A protein surface that mixes arginines with aromatic rings and stretches of loop poses a compound chemical problem. A binder has to accommodate positive charge, cover nonpolar faces and replace the hydrogen bonds that the backbone would otherwise make with water. Here the surface belongs to a bacterial acylphosphatase, and the binder is an antibody Fv.

The target sequence is: MRIARRFLISGIVQGVGYRYFALRAAERHGIVGYVRNLPDGRVEVVAEGESEAMEAFKRELYRGPAAARVTRIVEEDLEPTGRYHHFGIAF

The starting Fv is: VH: QVQLVQSGAEVKKPGASVKVSCKASGYTDPHNTIHWVRQAPGQGLEWVGWIDLKLGTTFYAQKFRGRVTMTRDTSISTAYMELSRLRSDDTAVYYCARMPYEFFYSPRDYWGRGTLVTVSS VL: QAVLTQPPSVSGAPGQRVTISCTGSSSNIGGGGLVHWYQQLPGTAPKLLIYGNKRRASGVPDRFSGSKSGTSASLAITGLQAEDEADYYCQSAKDTGKAVVFGGGTQLTVL

Modelled complex:
Amino acid sequence: MRIARRFLISGIVQGVGYRYFALRAAERHGIVGYVRNLPDGRVEVVAEGESEAMEAFKRELYRGPAAARVTRIVEEDLEPTGRYHHFGIAF
Amino acid sequence: QVQLVQSGAEVKKPGASVKVSCKASGYTDPHNTIHWVRQAPGQGLEWVGWIDLKLGTTFYAQKFRGRVTMTRDTSISTAYMELSRLRSDDTAVYYCARMPYEFFYSPRDYWGRGTLVTVSS
Amino acid sequence: QAVLTQPPSVSGAPGQRVTISCTGSSSNIGGGGLVHWYQQLPGTAPKLLIYGNKRRASGVPDRFSGSKSGTSASLAITGLQAEDEADYYCQSAKDTGKAVVFGGGTQLTVL
């Protein structure tokens, strides 16, 4: 079943390769959507994909790249849009 | 379909403030960032900043920091740009726009029709 | 704020090929910033022409093409037509993808 989620990721997550990490993780799990740095220091991920793949992707987001320290992820259910063709970096 | 409907033209004196609105309709994507771009008569495009309509987060071009404030009203899907301490060189058409993203199927940009702000003594 | 450099004007005869350059730096195009191109007809809002360096927006003829190399990008128009007479802007990102930068614009004249 295809689902959509927003993840707001706090911690030491900007300037540590987190966006590239998220992009590679999304590719491995067939997740489409985007990642961006927020001005407040958080990282936002919007993701669409199969429910099992989403759970695997979420576990990777909690882990992050070696230089990151994830302290909190807030998630929100979204309606799938079907408009993404890959996972990318956004404003 | 996405539409961006802007408020009407404004005439202001130097030192005043102006607040331009941009009502967004038809957005279905969670990424709902509105950019403000201005164009002085006979000049090129100049980016002012952006606001995320859902989160309310903003980012301003350095040139406008301290003079620009972007806000939104989520209940009516409307973004606002307020520019203070107006000068004659702030005379421009002010556009609101949604920028394209490569990761969308068939991405489209959307622009308002522009709001002319004239600053004169 | 960094400005992408474009030639102020270019011209060509109908049927010819023209190119419009967009020169940036390591902080924008060279830092992985995607390049978009807009066409602006007189008295109208800009309209997307090319996105993601080289992809044509919907309805844009294949005689328009874009490319990116290093810190620069280029828009090429082949088979030039009178209706192509317009201003053209490149656009990219900087500040870790948070800020937008535009080129200064290029006025294309069809002779």

All structures and binding effects described here are predicted by a model, and none is an experimental measurement. Antibody residues are marked heavy or light and numbered sequentially along each chain. Each variant is built on, and compared with, the best design so far, called the template.

At the outset, the heavy loops CDR-H1 and CDR-H2 meet target strand residues including Arg6, Tyr34 and Arg36. CDR-H3 follows the target from Arg83 to Phe91, while the light loop CDR-L3 reaches target Phe91 and the helical Arg19.

The first variant combines heavy p.Tyr101Asn with light p.Ala99Met and is inferior by the score. In CDR-H3, the tyrosine lies against target Ala90 and Phe91, whereas asparagine finds no lasting partner. In CDR-L3, methionine loses the alanine's faint touch on target Phe91, and elsewhere heavy Leu55 leaves target Leu38. Lost nonpolar packing is a plausible cause, though the two changes cannot be separated.

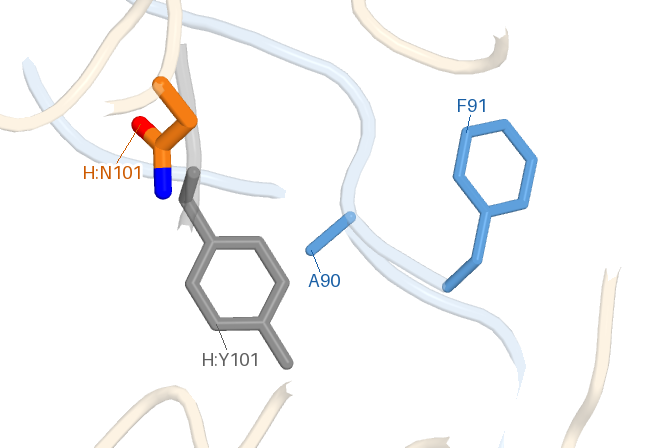
Heavy p.Tyr101Asn is shown beside target Ala90 and Phe91, with the old side chain gray, the new one orange and the target residues blue. Dashes in these pictures mark polar contacts in a single prediction; only those that persist from model to model count as bonds in the text.

Heavy p.Phe104Gly with light p.Lys98Ile is far inferior by the score. The CDR-H3 phenylalanine rests on target Arg83 and Tyr84, while the CDR-L3 lysine only grazes target Gln14, Asn37, Pro39 and Phe91. The variant cannot be placed reliably on the target, so its contacts are unknown. Glycine removes a ring and frees the backbone, and either effect might unsettle the loop.

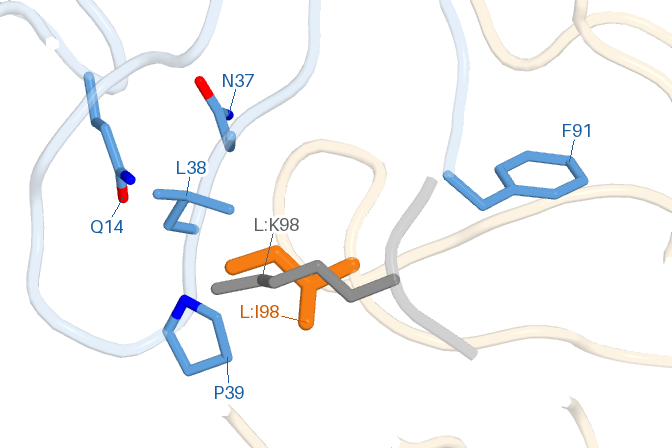
Light p.Lys98Ile is shown with target Gln14, Asn37, Leu38, Pro39 and Phe91.

Pairing heavy p.His31Asn with heavy p.Phe104Gly also gives a far inferior score. The histidine, in CDR-H1, normally leans on target Tyr34, but no dependable complex emerges for this variant. The recurrence of glycine casts suspicion on it, although its companion change could be harmful in each case.

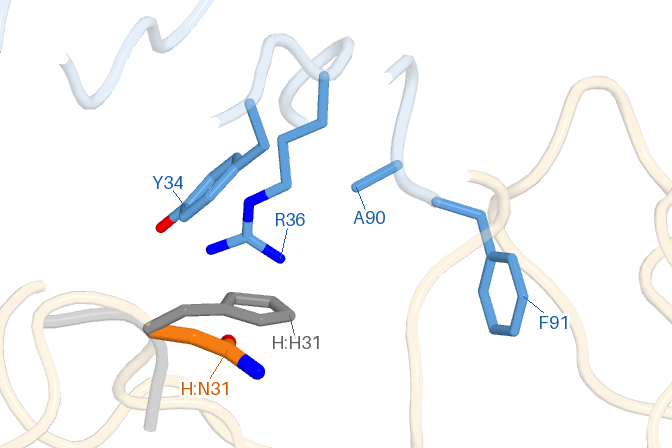
Heavy p.His31Asn is shown with target Tyr34, Arg36, Ala90 and Phe91.

With heavy p.Phe104His and heavy p.Tyr105Ser, the score is about level, and the template stays. Histidine keeps the packing on target Tyr84 but not on Arg83. Serine gives up the tyrosine's packing along target Arg83 to His85, yet retains the main-chain hydrogen bond with Arg83 and adds another to that residue's backbone. Heavy Thr28 and Asp29 gain hydrogen bonds to target Arg83 and Tyr84, respectively. New polar contacts may thus offset the lost packing.

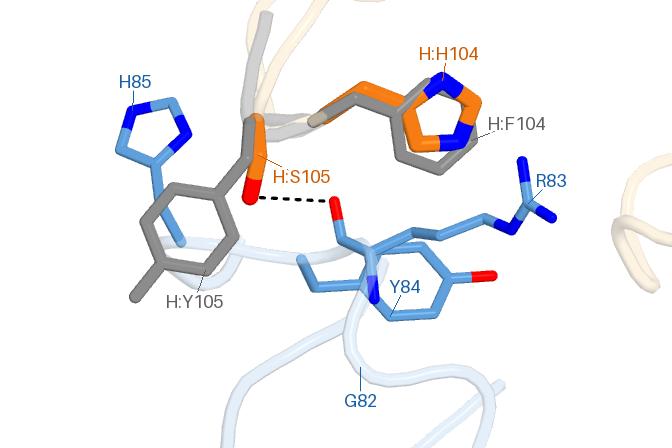
Heavy p.Tyr105Ser and p.Phe104His are shown with target Gly82, Arg83, Tyr84 and His85.

The variant carrying heavy p.His31Val and heavy p.Lys54Asn is superior by the score and becomes the template. Valine preserves the packing on target Tyr34 and adds a backbone hydrogen bond to it. In CDR-H2, a lysine close to the positive target Arg6 gives way to a neutral asparagine that merely brushes it. Heavy Asp52 also ceases to sit near the like charge of target Glu44. Both a better fit and reduced repulsion could contribute.

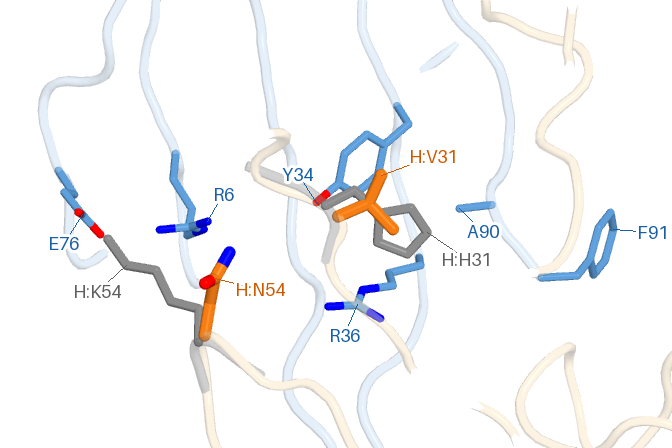
Heavy p.His31Val and p.Lys54Asn are shown with target residues including Arg6, Tyr34 and Arg36.

Heavy p.Phe103Leu together with light p.Lys98Thr scores as far inferior. In the template, this CDR-H3 ring nestles among target Tyr34, Tyr84, His86, Gly88 and Ala90, and its backbone pairs with that of target His85. The lysine lies against target Asn37. The variant has no trustworthy binding geometry, perhaps because leucine is too small and too differently shaped to replace a flat ring, although the light change may matter too.

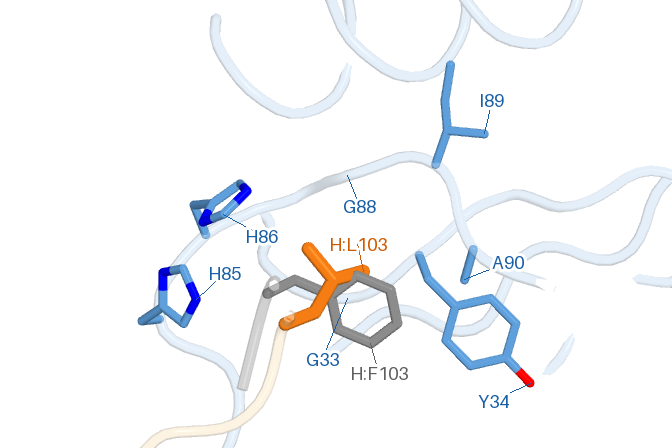
Heavy p.Phe103Leu is shown with target residues including Tyr34, His85, His86, Gly88 and Ala90.

Introducing heavy p.Val31Leu and light p.Thr96Ser yields a superior score, and both changes pass into the template. Leucine loses the valine's backbone hydrogen bond but packs against target Arg36 as well as Tyr34, and heavy Asp29 gains packing on target Arg83. In CDR-L3, serine keeps the backbone hydrogen bonds to target Arg19 and Asn37 while dropping a further bond to Asn37. Leucine's longer reach is a reasonable explanation, but this pair does not isolate it.

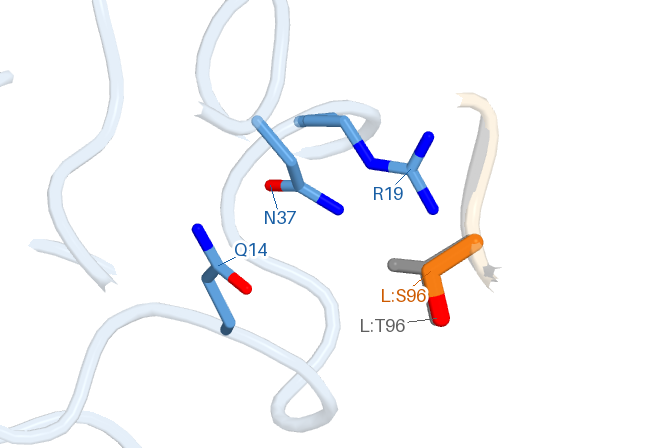
Light p.Thr96Ser is shown with target Gln14, Arg19 and Asn37.

Heavy p.Leu31Ile combined with heavy p.Tyr101Met is far inferior by the score. The template's leucine covers target Tyr34 and Arg36 and its tyrosine meets target Ala90, whereas the variant's placement is too uncertain to assign contacts. Isoleucine branches nearer the backbone and methionine lacks a ring, so nonpolar character without a matching shape seems insufficient at one or both positions.

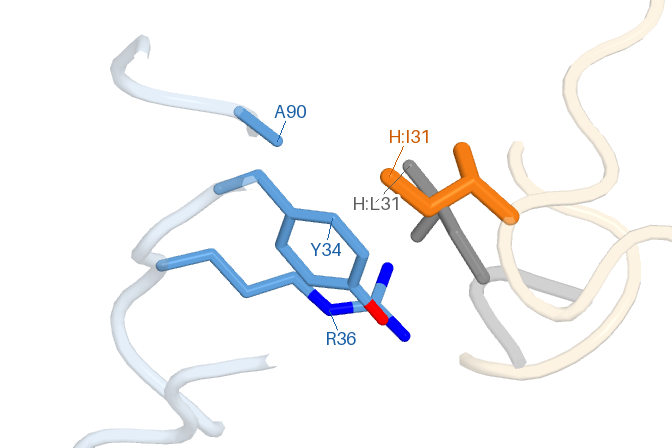
Heavy p.Leu31Ile is shown with target Tyr34, Arg36 and Ala90.

For heavy p.Asp52Asn with heavy p.Tyr101Phe, the score is again far inferior. One change neutralizes the CDR-H2 carboxylate that forms a salt bridge with target Arg36, and the other strips the hydroxyl from the ring beside target Ala90. No credible complex is predicted. Losing the charge pair is the more obvious explanation, but a role for the hydroxyl cannot be excluded.

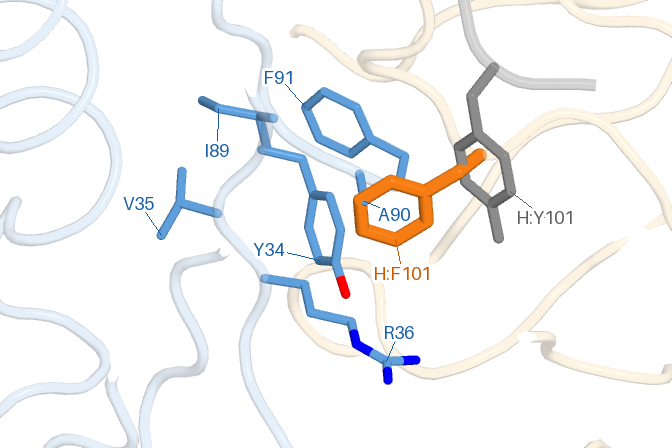
Heavy p.Tyr101Phe, laid onto the earlier design's pose, is shown with target residues including Tyr34, Arg36, Ala90 and Phe91.

On its own, heavy p.Leu31Gln proves far inferior by the score. Leucine's packing on target Tyr34 and Arg36 gives way to an interface that cannot be modelled with confidence. An amide is costly to remove from water unless it finds hydrogen-bond partners, and it may find none here. The earlier asparagine at this position could have suffered likewise.

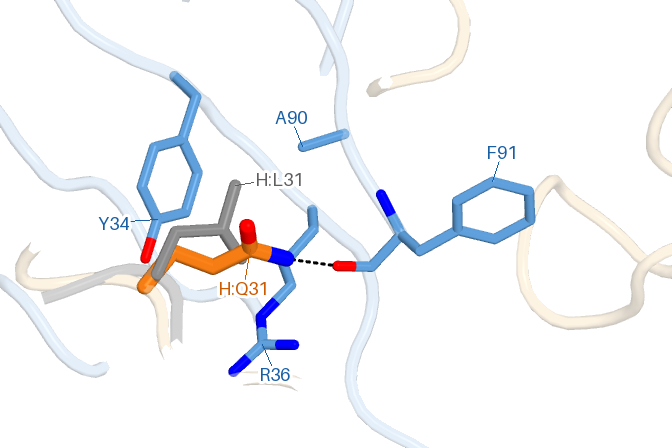
Heavy p.Leu31Gln is shown with target Tyr34, Arg36, Ala90 and Phe91.

The single change heavy p.Glu102Gly gives an inferior score. This CDR-H3 glutamate makes a backbone hydrogen bond to target His85 and another hydrogen bond to His86, while glycine only skims target Phe91. The antibody shifts: heavy Thr33 loses target Arg36, heavy Trp50 leaves target Pro39, and heavy Pro30 moves its backbone bond from target Arg6 to Arg36. New packing, including heavy Tyr27 on target Arg83, does not make up the difference. The glutamate probably helps hold the interface in register.

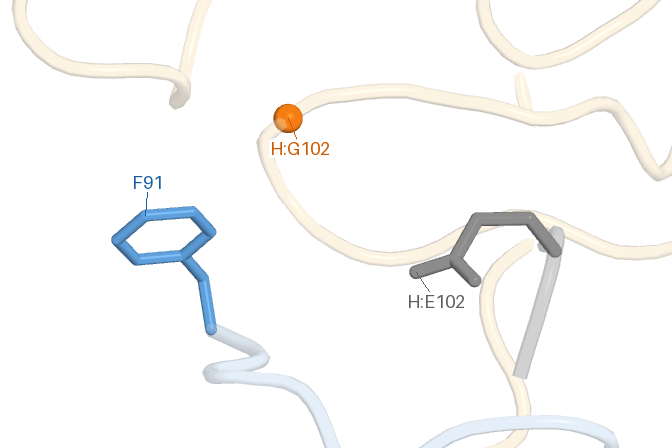
Heavy p.Glu102Gly is shown with target Phe91, the old binder being laid onto the new pose.

A variant with heavy p.Leu31Val and heavy p.Phe103Leu is far inferior by the score. In the template, heavy Leu31 lies across target Tyr34 and Arg36, while heavy Phe103 sits among target Tyr34, Tyr84, His86, Gly88, Ile89 and Ala90 and pairs its backbone with target His85. The variant's predicted position is too doubtful to show what replaces these contacts. Because valine is tolerated in an earlier template, and both variants with leucine at heavy 103 fare badly, loss of the ring is the likelier cause.

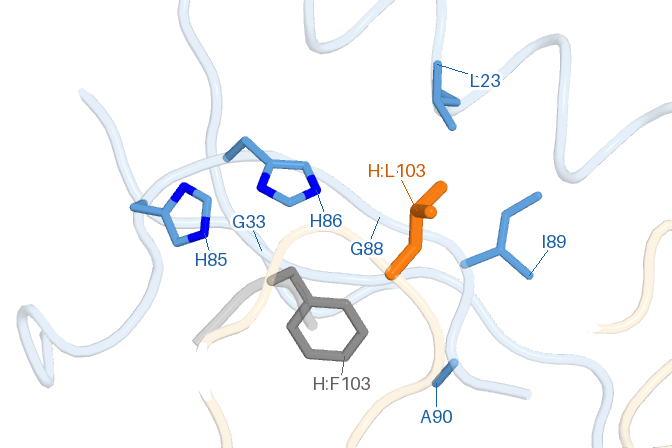
Heavy p.Phe103Leu, laid onto the earlier design's pose, is shown with target residues including His85, His86, Gly88, Ile89 and Ala90.

Light p.Lys94Asp is superior by the score and is carried forward. The CDR-L3 lysine has no persistent target contact, and aspartate scarcely reaches target Phe91, so direct contacts explain little. Elsewhere, light Asp95 gains a backbone hydrogen bond to target Arg19, and heavy Thr57 settles against target Pro39. Reversing the charge may suit this arginine-rich site or subtly reposition the loop.

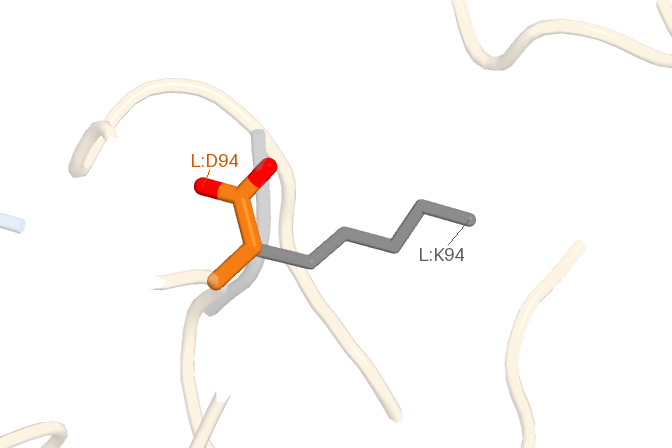
Light p.Lys94Asp is shown with no target residue close enough to be drawn.

Heavy p.Asp29Leu leaves the score essentially unchanged, and the template keeps aspartate. This CDR-H1 residue packs and forms a salt bridge with target Arg83, and it hydrogen-bonds to target Tyr84. Leucine instead lies against target Thr81 and Arg83. Nonpolar contact apparently compensates, perhaps because the polar bonds are worth little once the cost of shedding water is paid.

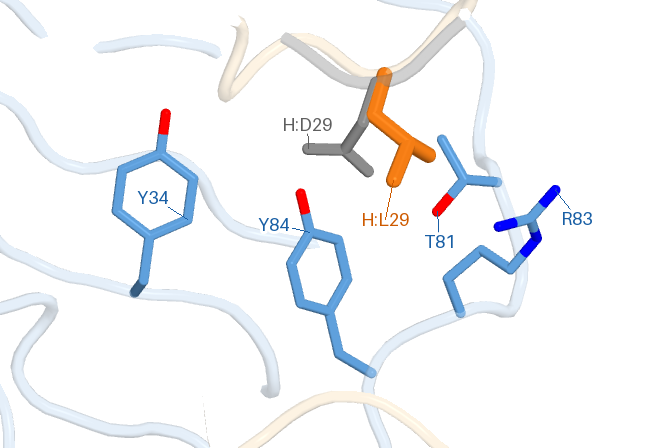
Heavy p.Asp29Leu is shown with target Tyr34, Thr81, Arg83 and Tyr84.

With heavy p.Glu102Tyr, the variant is far inferior by the score. Tyrosine keeps the backbone bond to target His85 but exchanges the hydrogen bond to target His86 for packing on His86 and Gly88. Heavy Pro30 loses its bond to target Arg6, light Asp95 loses its bond to target Arg19, and light Ala93 parts from target Phe91. Since both glycine and tyrosine disturb distant contacts, the position appears to depend on glutamate's particular polar fit.

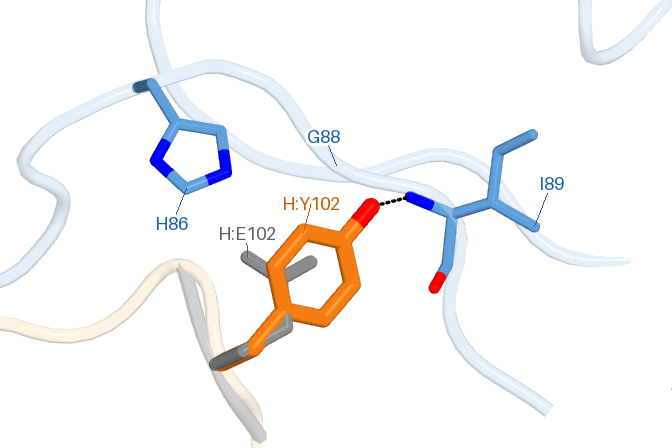
Heavy p.Glu102Tyr is shown with target His86, Gly88 and Ile89.

The best design overall carries heavy p.His31Leu and p.Lys54Asn with light p.Lys94Asp and p.Thr96Ser. By the score it is far superior to the start, and its interface is predicted with confidence.

Its sequence is: VH: QVQLVQSGAEVKKPGASVKVSCKASGYTDPLNTIHWVRQAPGQGLEWVGWIDLNLGTTFYAQKFRGRVTMTRDTSISTAYMELSRLRSDDTAVYYCARMPYEFFYSPRDYWGRGTLVTVSS VL: QAVLTQPPSVSGAPGQRVTISCTGSSSNIGGGGLVHWYQQLPGTAPKLLIYGNKRRASGVPDRFSGSKSGTSASLAITGLQAEDEADYYCQSADDSGKAVVFGGGTQLTVL

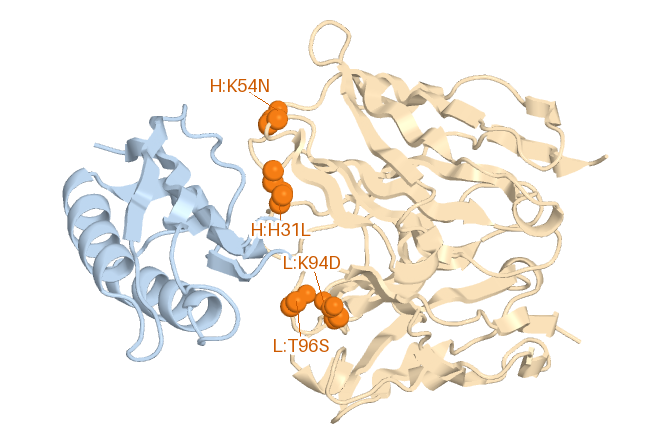
The whole final complex is shown with the target pale blue, the binder pale orange and the side chains that differ from the start as orange spheres.

The predictions favor a binder whose CDR-H3 pairs with the backbone of target Arg83 and His85, with heavy Glu102 hydrogen-bonded to target His86. They also favor phenylalanine at heavy 103, tyrosine at heavy 101, a ring at heavy 104 and an acid at heavy 52 facing target Arg36, although each of these preferences rests on paired changes. Heavy 31 is best served, among the variants tried, by leucine across target Tyr34 and Arg36.

Around this core, the preferred design has a neutral residue at heavy 54 near target Arg6, aspartate at light 94, and backbone hydrogen bonds linking CDR-L3 to target Arg19 and Asn37. Heavy 29 accepts either aspartate or leucine, and heavy 105 accepts serine, at least beside a histidine at heavy 104. The clearest things to avoid for predicted binding are glutamine at heavy 31 and glycine or tyrosine at heavy 102. Leucine at heavy 103, glycine at heavy 104 and positive charge beside the target's arginines are also likely liabilities.